# Minibinder mutations against a gammaproteobacterial transcriptional regulator

The target is a transcriptional regulator from Gammaproteobacteria, possibly a single domain of it.

Target sequence: MKARIGILSEELVRKHMIRVVEGKAKHEECSPQFWFASLTALSKLLTNENVELLNTIAREKPSSLDELAEMSGRSIEEVTHTLEALSSKGFVCIDKKGSKPRPIALFTTFEILGNSLLL

Starting binder: GYEEDLEEFFDFQQFVFHAIVRFREGRLKPKNLKRYKKEAKEVLKRIKERKKEIAEELDEEDAAEYYKEMIEEEEDIERLLKALEKILEEN

The two are predicted to dock like this:
Amino acid sequence: MKARIGILSEELVRKHMIRVVEGKAKHEECSPQFWFASLTALSKLLTNENVELLNTIAREKPSSLDELAEMSGRSIEEVTHTLEALSSKGFVCIDKKGSKPRPIALFTTFEILGNSLLL
Amino acid sequence: GYEEDLEEFFDFQQFVFHAIVRFREGRLKPKNLKRYKKEAKEVLKRIKERKKEIAEELDEEDAAEYYKEMIEEEEDIERLLKALEKILEEN
Repeated sequence: MKARIGILSEELVRKHMIRVVEGKAKHEECSPQFWFASLTALSKLLTNENVELLNTIAREKPSSLDELAEMSGRSIEEVTHTLEALSSKGFVCIDKKGSKPRPIALFTTFEILGNSLLL
Repeated sequence: GYEEDLEEFFDFQQFVFHAIVRFREGRLKPKNLKRYKKEAKEVLKRIKERKKEIAEELDEEDAAEYYKEMIEEEEDIERLLKALEKILEEN
């Protein structure tokens, strides 16, 4: 699934979001789903390593964090830290319904829309 | 820190925003918005607690700026909560 990411200051994003929820503006289907304040902020989350981890999750569908760590050649500490960051931004969720927590990649491809609100 | 809290609140605003958009498009059920309504009230409670903490530290560098940002976040979350309540009331 593809994530549409916008680069826009938090102040402008907040104003847009509030106007839309109050019915004073429209959110177009082609508009960003997630916003980051800068390309630098985005690049700290979507490193090559983290995108590779997302692809591994989507492709291999590990049943636990331990299995993901083994598959990716990473320590459990590295995997846990990375998943917490990705989860806080909505790119991963942790499914706790089974016997062990397992990661689910919500997005594996990204479209980046710099400095725009598609009104 | 306060900066991390502000980032969390901004991320939450984005989640609520998308939930409302999906709901208006018929892609989300009312009970999912009720969960966000409960979470919005918890976030407001956290913001109020952080404002009290910052008010005790106003002589520190940057404390006044964080307090101002917390007020702005509180106002935005209150407006989101009002929108959620209105939408749920109409459905």

All structures and binding outcomes here are predictions, with no affinity measurements behind them.

## E25R

Binder Glu25, in helix 1, has no consistent contact with the target. Against the starting design, the prediction for E25R is better, and it becomes the running best.

Arg25 forms a salt bridge with target Glu29 and a hydrogen bond to the backbone of target His27. Reversing the charge probably suits this acidic loop, outweighing a lost contact between binder Ala83 and target Val21.

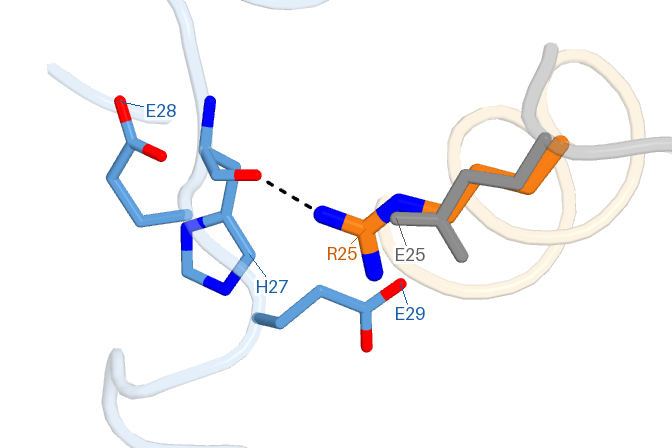
E25R beside target His27, Glu28 and Glu29, with the old side chain gray, the new one orange and target residues blue. Here and below, any dashes link polar atoms that lie close in one sampled model; the text follows the consensus of the predictions, so the two can differ.

## F17Y+R25Y

Binder Phe17, in helix 1, nestles among target Met17, Val20, His27 and Trp35, while binder Arg25 holds the acidic loop. The computed verdict is a large loss, and the candidate is dropped.

No reliable bound arrangement emerges. Tyr17 may force a hydroxyl into a mostly nonpolar site, and Tyr25 cannot form a salt bridge, but their effects cannot be separated.

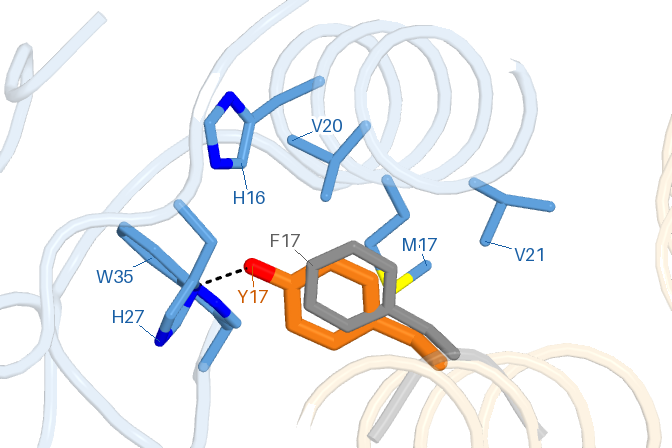
F17Y with target Met17, Val20, His27 and Trp35.

## H18N+E39V

Binder His18, in helix 1, hydrogen-bonds to the backbone of target Gln33 and touches that residue and Trp35. Binder Glu39, in helix 2, is off the interface. The pair is a predicted improvement and becomes the running best.

Asn18 keeps both interactions with Gln33 but lets go of Trp35, and Val39 stays clear of the target. Binder Ala83 regains target Val21, while binder Glu7 loses its salt bridge to target Lys89. A compact amide may fit the backbone more easily, though neither mutation is tested alone.

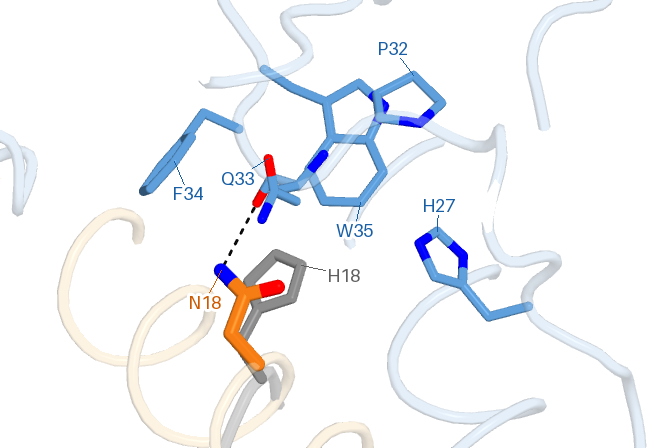
H18N with target Gln33, Phe34 and Trp35.

## V21S

Binder Val21, in helix 1, rests against target His27. Relative to the running best, V21S is predicted to be worse and is set aside.

Ser21 only grazes the histidine. The smaller, polar side chain probably gives up useful nonpolar contact with the ring.

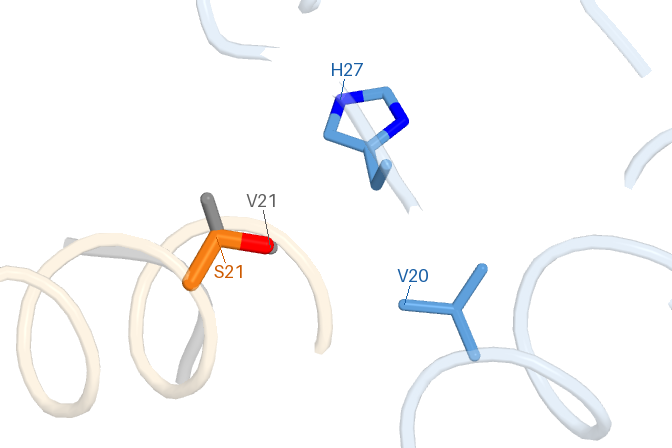
V21S with target Val20 and His27.

## E73D

Binder Glu73, in helix 3, forms a salt bridge with target Arg14 but also lies near the negative charge of target Glu10. The predicted verdict is neutral, so Glu73 stays.

Asp73 keeps the bridge and is no longer close to Glu10. That repulsion may be too weak for its removal to matter.

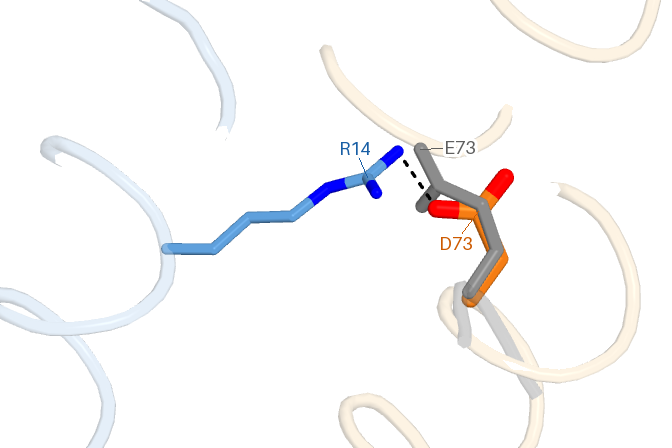
E73D with target Arg14.

## Q14F

Binder Gln14, in helix 1, touches target Met17 and Trp35 and hydrogen-bonds to the Trp35 backbone. Q14F is expected to impair binding severely and is discarded.

Phe14 retains only the Met17 contact, and binder Asn18 also loses its hold on target Gln33. The ring cannot replace the amide's hydrogen bond, and its bulk probably disturbs the fit along this target strand.

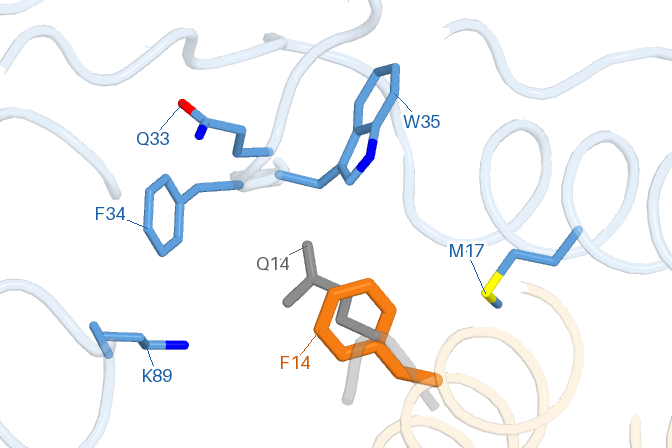
Q14F with target Met17, Gln33, Phe34 and Trp35.

## R22K+K38M+D76T

Binder Asp76, in helix 3, lies against target Arg14 and Ile18, forming a salt bridge with the arginine. Binder Arg22 (helix 1) and Lys38 (helix 2) make no lasting target contact. The prediction comes out better, and all three mutations join the running best.

Thr76 touches the same two residues without the bridge, while Lys22 and Met38 remain off the interface. Binder Phe17 gains target Val21 and the Glu7 salt bridge returns, though binder Gln13 and Gln14 lose target Arg14 and Met17, respectively. Threonine's methyl group may suit Ile18 better than a carboxylate does, but the gain belongs to the set.

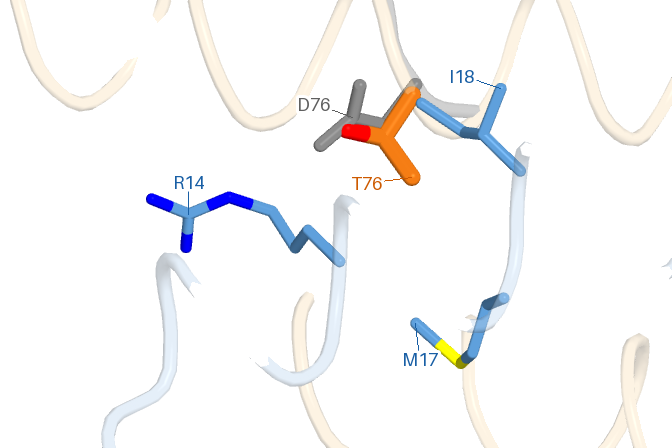
D76T with target Arg14, Met17 and Ile18.

## D11N

Binder Asp11, in helix 1, leans on target Lys89 and forms a salt bridge with it. The computed verdict is a gain, making D11N the running best.

Asn11 hydrogen-bonds to target Ser88, including its backbone, and to Lys89. Binder Gln13 also picks up target Met17. An amide can donate as well as accept hydrogen bonds, which plausibly compensates for losing the Lys89 salt bridges from both binder Asp11 and Glu7.

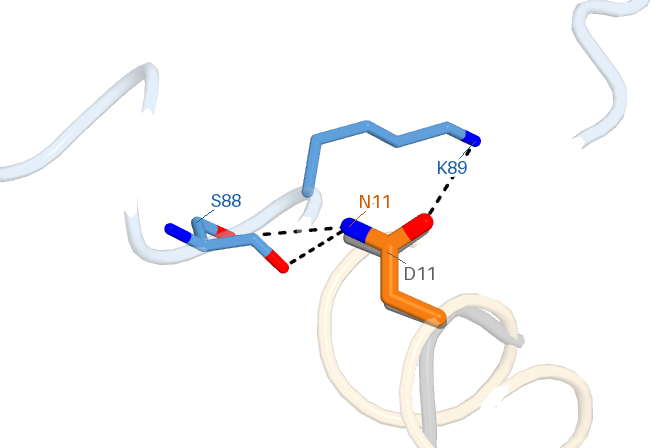
D11N with target Ser88 and Lys89.

## Y36R+E85K

Neither binder Tyr36, in helix 2, nor binder Glu85, in helix 3, engages the target. Together the mutations are a predicted impairment and are not kept.

The new side chains do not engage it either, yet binder Gln13 loses target Met17 and binder Glu72 loses its salt bridge to target Arg14. The contacts do not show why, so an indirect effect on the binder's fold or charge is only a possibility.

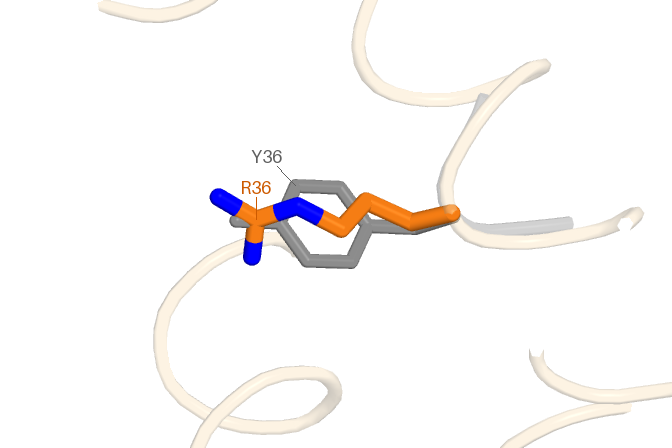
Y36R, with no target residue close enough to draw.

## F10K+Q14W+R24V

All three positions are in binder helix 1. Phe10 covers target Glu10 and Val13, Gln14 bonds to the backbone of target Trp35, and Arg24 bonds to the backbones of target Val20 and Val21. The candidate is predicted to be far worse than the running best, which stands.

Lys10 gains a salt bridge to Glu10 but leaves Val13. Trp14 touches target Val13, Met17, Gln33 and Trp35, bonding to the Gln33 backbone instead, while binder Phe17 loses Trp35. Val24 no longer holds the target. The new contacts apparently cannot replace the original ones, though no single mutation can be blamed.

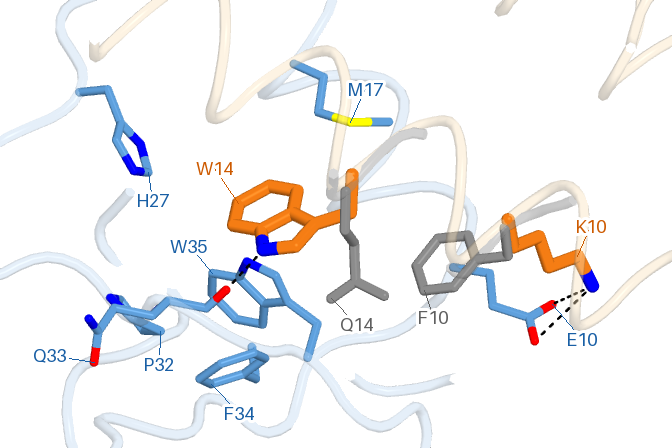
Q14W and F10K with target Glu10, Met17, Gln33 and Trp35.

## Q13W

Binder Gln13, in helix 1, sits against target Met17. The modelled verdict is a large loss, so Gln13 stays.

Trp13 touches both target Arg14 and Met17, and binder Phe10 and Gln14 pick up contacts, but binder Asn11 loses a hydrogen bond to target Ser88. The large indole may shift how helix 1 sits, although the contacts alone hardly explain so steep a drop.

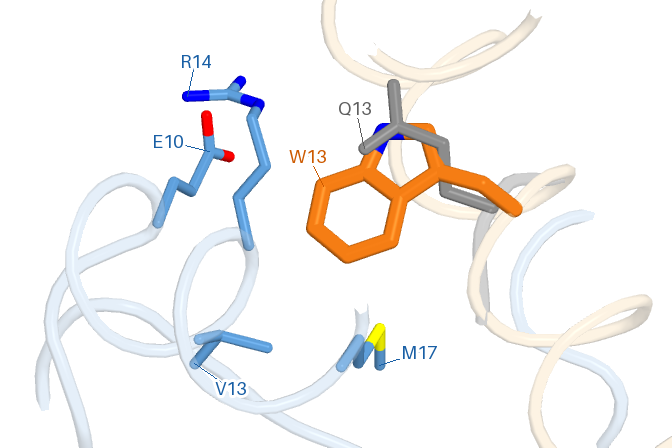
Q13W with target Val13, Arg14 and Met17.

## L6R+E8D+E85K

Binder Leu6 and Glu8, in helix 1, and Glu85, in helix 3, all lack stable target contacts. The combination is expected to weaken binding and is dropped.

Arg6 forms a salt bridge with target Glu10, Asp8 brushes target Ser88, and Lys85 stays clear. Binder Phe10 gains target Trp35 while binder Gln13 loses target Met17. These changes offer no clear cause for the decline.

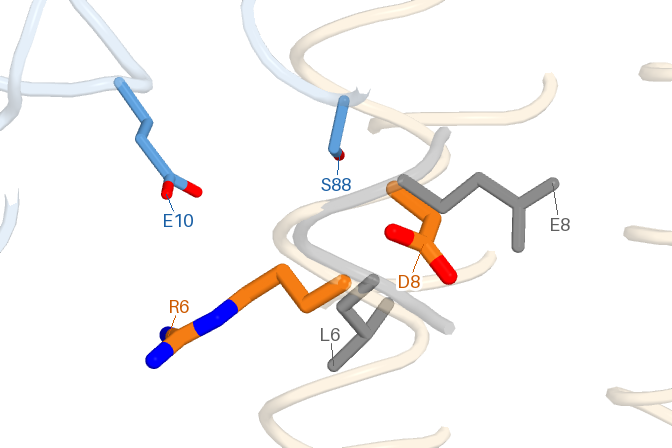
L6R and E8D with target Glu10 and Ser88.

## Q14Y+F17Q+R25F

In binder helix 1, Gln14 bonds to the backbone of target Trp35, and Phe17 touches target Met17, Val20, Val21, His27 and Trp35. Binder Arg25 bonds to the backbones of target His27 and Glu28 and pairs with Glu29. The prediction is far worse, and the running best is unchanged.

The complex cannot be modelled with confidence. Removing an amide, a central nonpolar ring and a positive charge probably undermines several anchors at once.

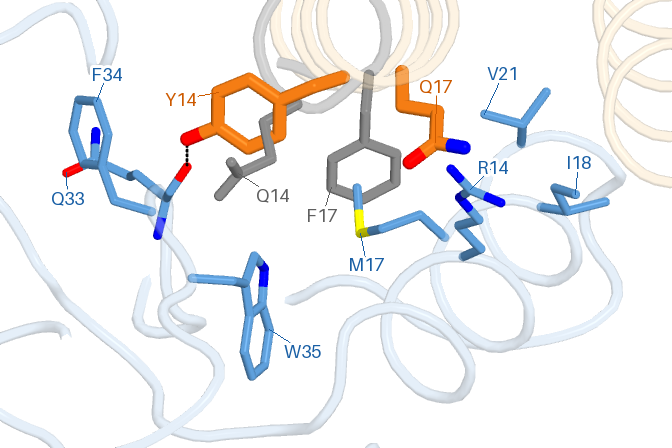
F17Q and Q14Y with target Met17, Val21, Gln33 and Trp35.

## E8D+E85K

Binder Glu8 and Glu85 are off the interface, and this time Leu6 is left intact. The computed verdict is neutral, and neither mutation is carried forward.

Asp8 hydrogen-bonds to target Ser88 with no evident benefit, and Lys85 again makes no contact. Since this pair is tolerated, L6R is the likely cost in L6R+E8D+E85K, despite its salt bridge. Less directly, the result also points to Y36R in Y36R+E85K.

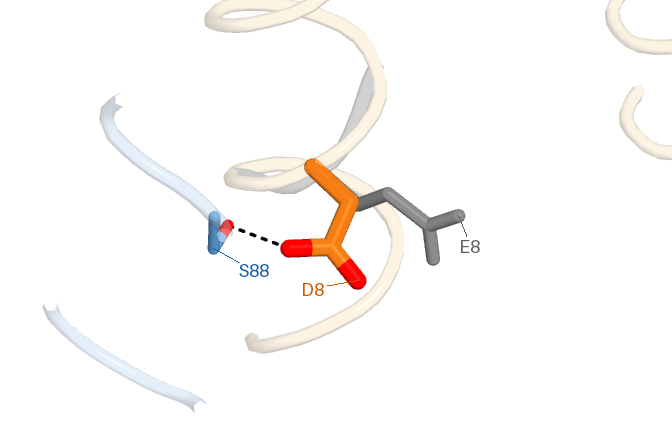
E8D with target Ser88.

## F15V+V43T

Binder Phe15, in helix 1, lies over target Lys89 and Gly90, while binder Val43, in helix 2, is away from the target. The pair is a predicted impairment and is set aside.

Neither Val15 nor Thr43 holds a target residue, and binder Asn11 loses its bond to the backbone of target Ser88. Valine is probably too short to cover the surface the ring did, though Thr43 could also affect the binder's fold.

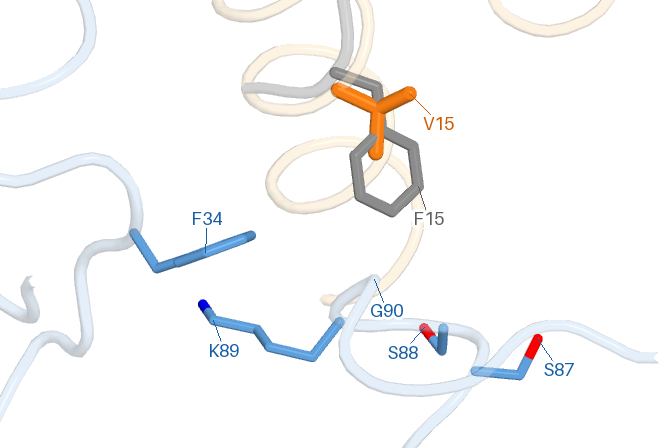
F15V with target Ser88, Lys89 and Gly90.

## Y67E

Binder Tyr67, in helix 3, has no persistent target contact. Y67E is predicted to be equivalent to the running best and is not adopted.

Glu67 makes no contact either, consistent with a position that has little role in binding.

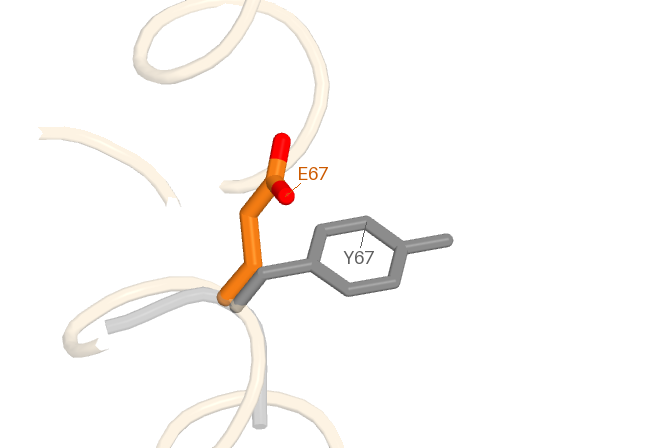
Y67E, with no target residue near enough to show.

## The final design

The best design overall is the D11N candidate, which carries D11N+H18N+R22K+E25R+K38M+E39V+D76T. It is predicted to be far better than the start, with a confidently modelled interface.

Final binder: GYEEDLEEFFNFQQFVFNAIVKFRRGRLKPKNLKRYKMVAKEVLKRIKERKKEIAEELDEEDAAEYYKEMIEEEETIERLLKALEKILEEN

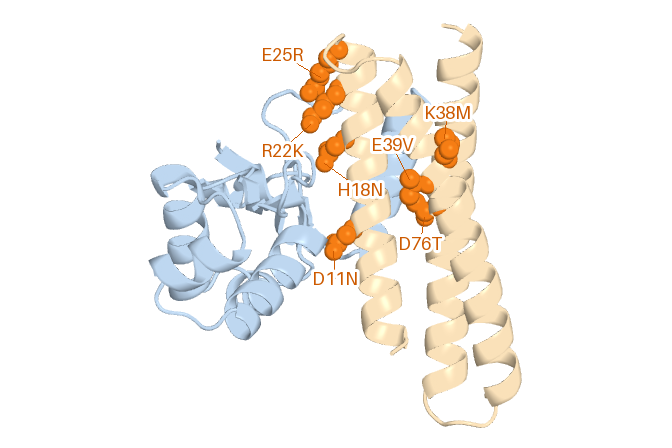
The final complex, with the target pale blue, the binder pale orange and side chains that differ from the start as orange spheres.

## What this target wants from a binder

The predictions favor a nonpolar center on binder helix 1. Phe17 sits among target Met17, Val20, Val21, His27 and Trp35, supported by binder Val21 against target His27 and binder Phe15 over target Lys89 and Gly90. Binder Phe10 and Ile20 extend this surface.

Around that center, the predictions favor amides that bond to the target backbone: binder Asn11 to Ser88, Gln14 to Trp35 and Asn18 to Gln33. Further along, binder Arg24 reaches the backbones of target Val20 and Val21, and binder Arg25 complements the loop containing target Glu29. Binder helix 3 adds Glu72 opposite target Arg14, Thr76 against target Ile18, Arg79 opposite target Glu22, and Leu80 and Ala83 against target Val21, though most of these are untested.

The predictions disfavor tryptophan at binder position 13, aromatic rings at 14 and serine at 21. Candidates that replace Phe10, Phe15, Phe17, Arg24 or Arg25 also fare worse, always with other mutations present. An extra salt bridge is no guarantee of a predicted gain: Arg25 helps, Arg6 appears to hurt, and position 11 does better with a neutral amide.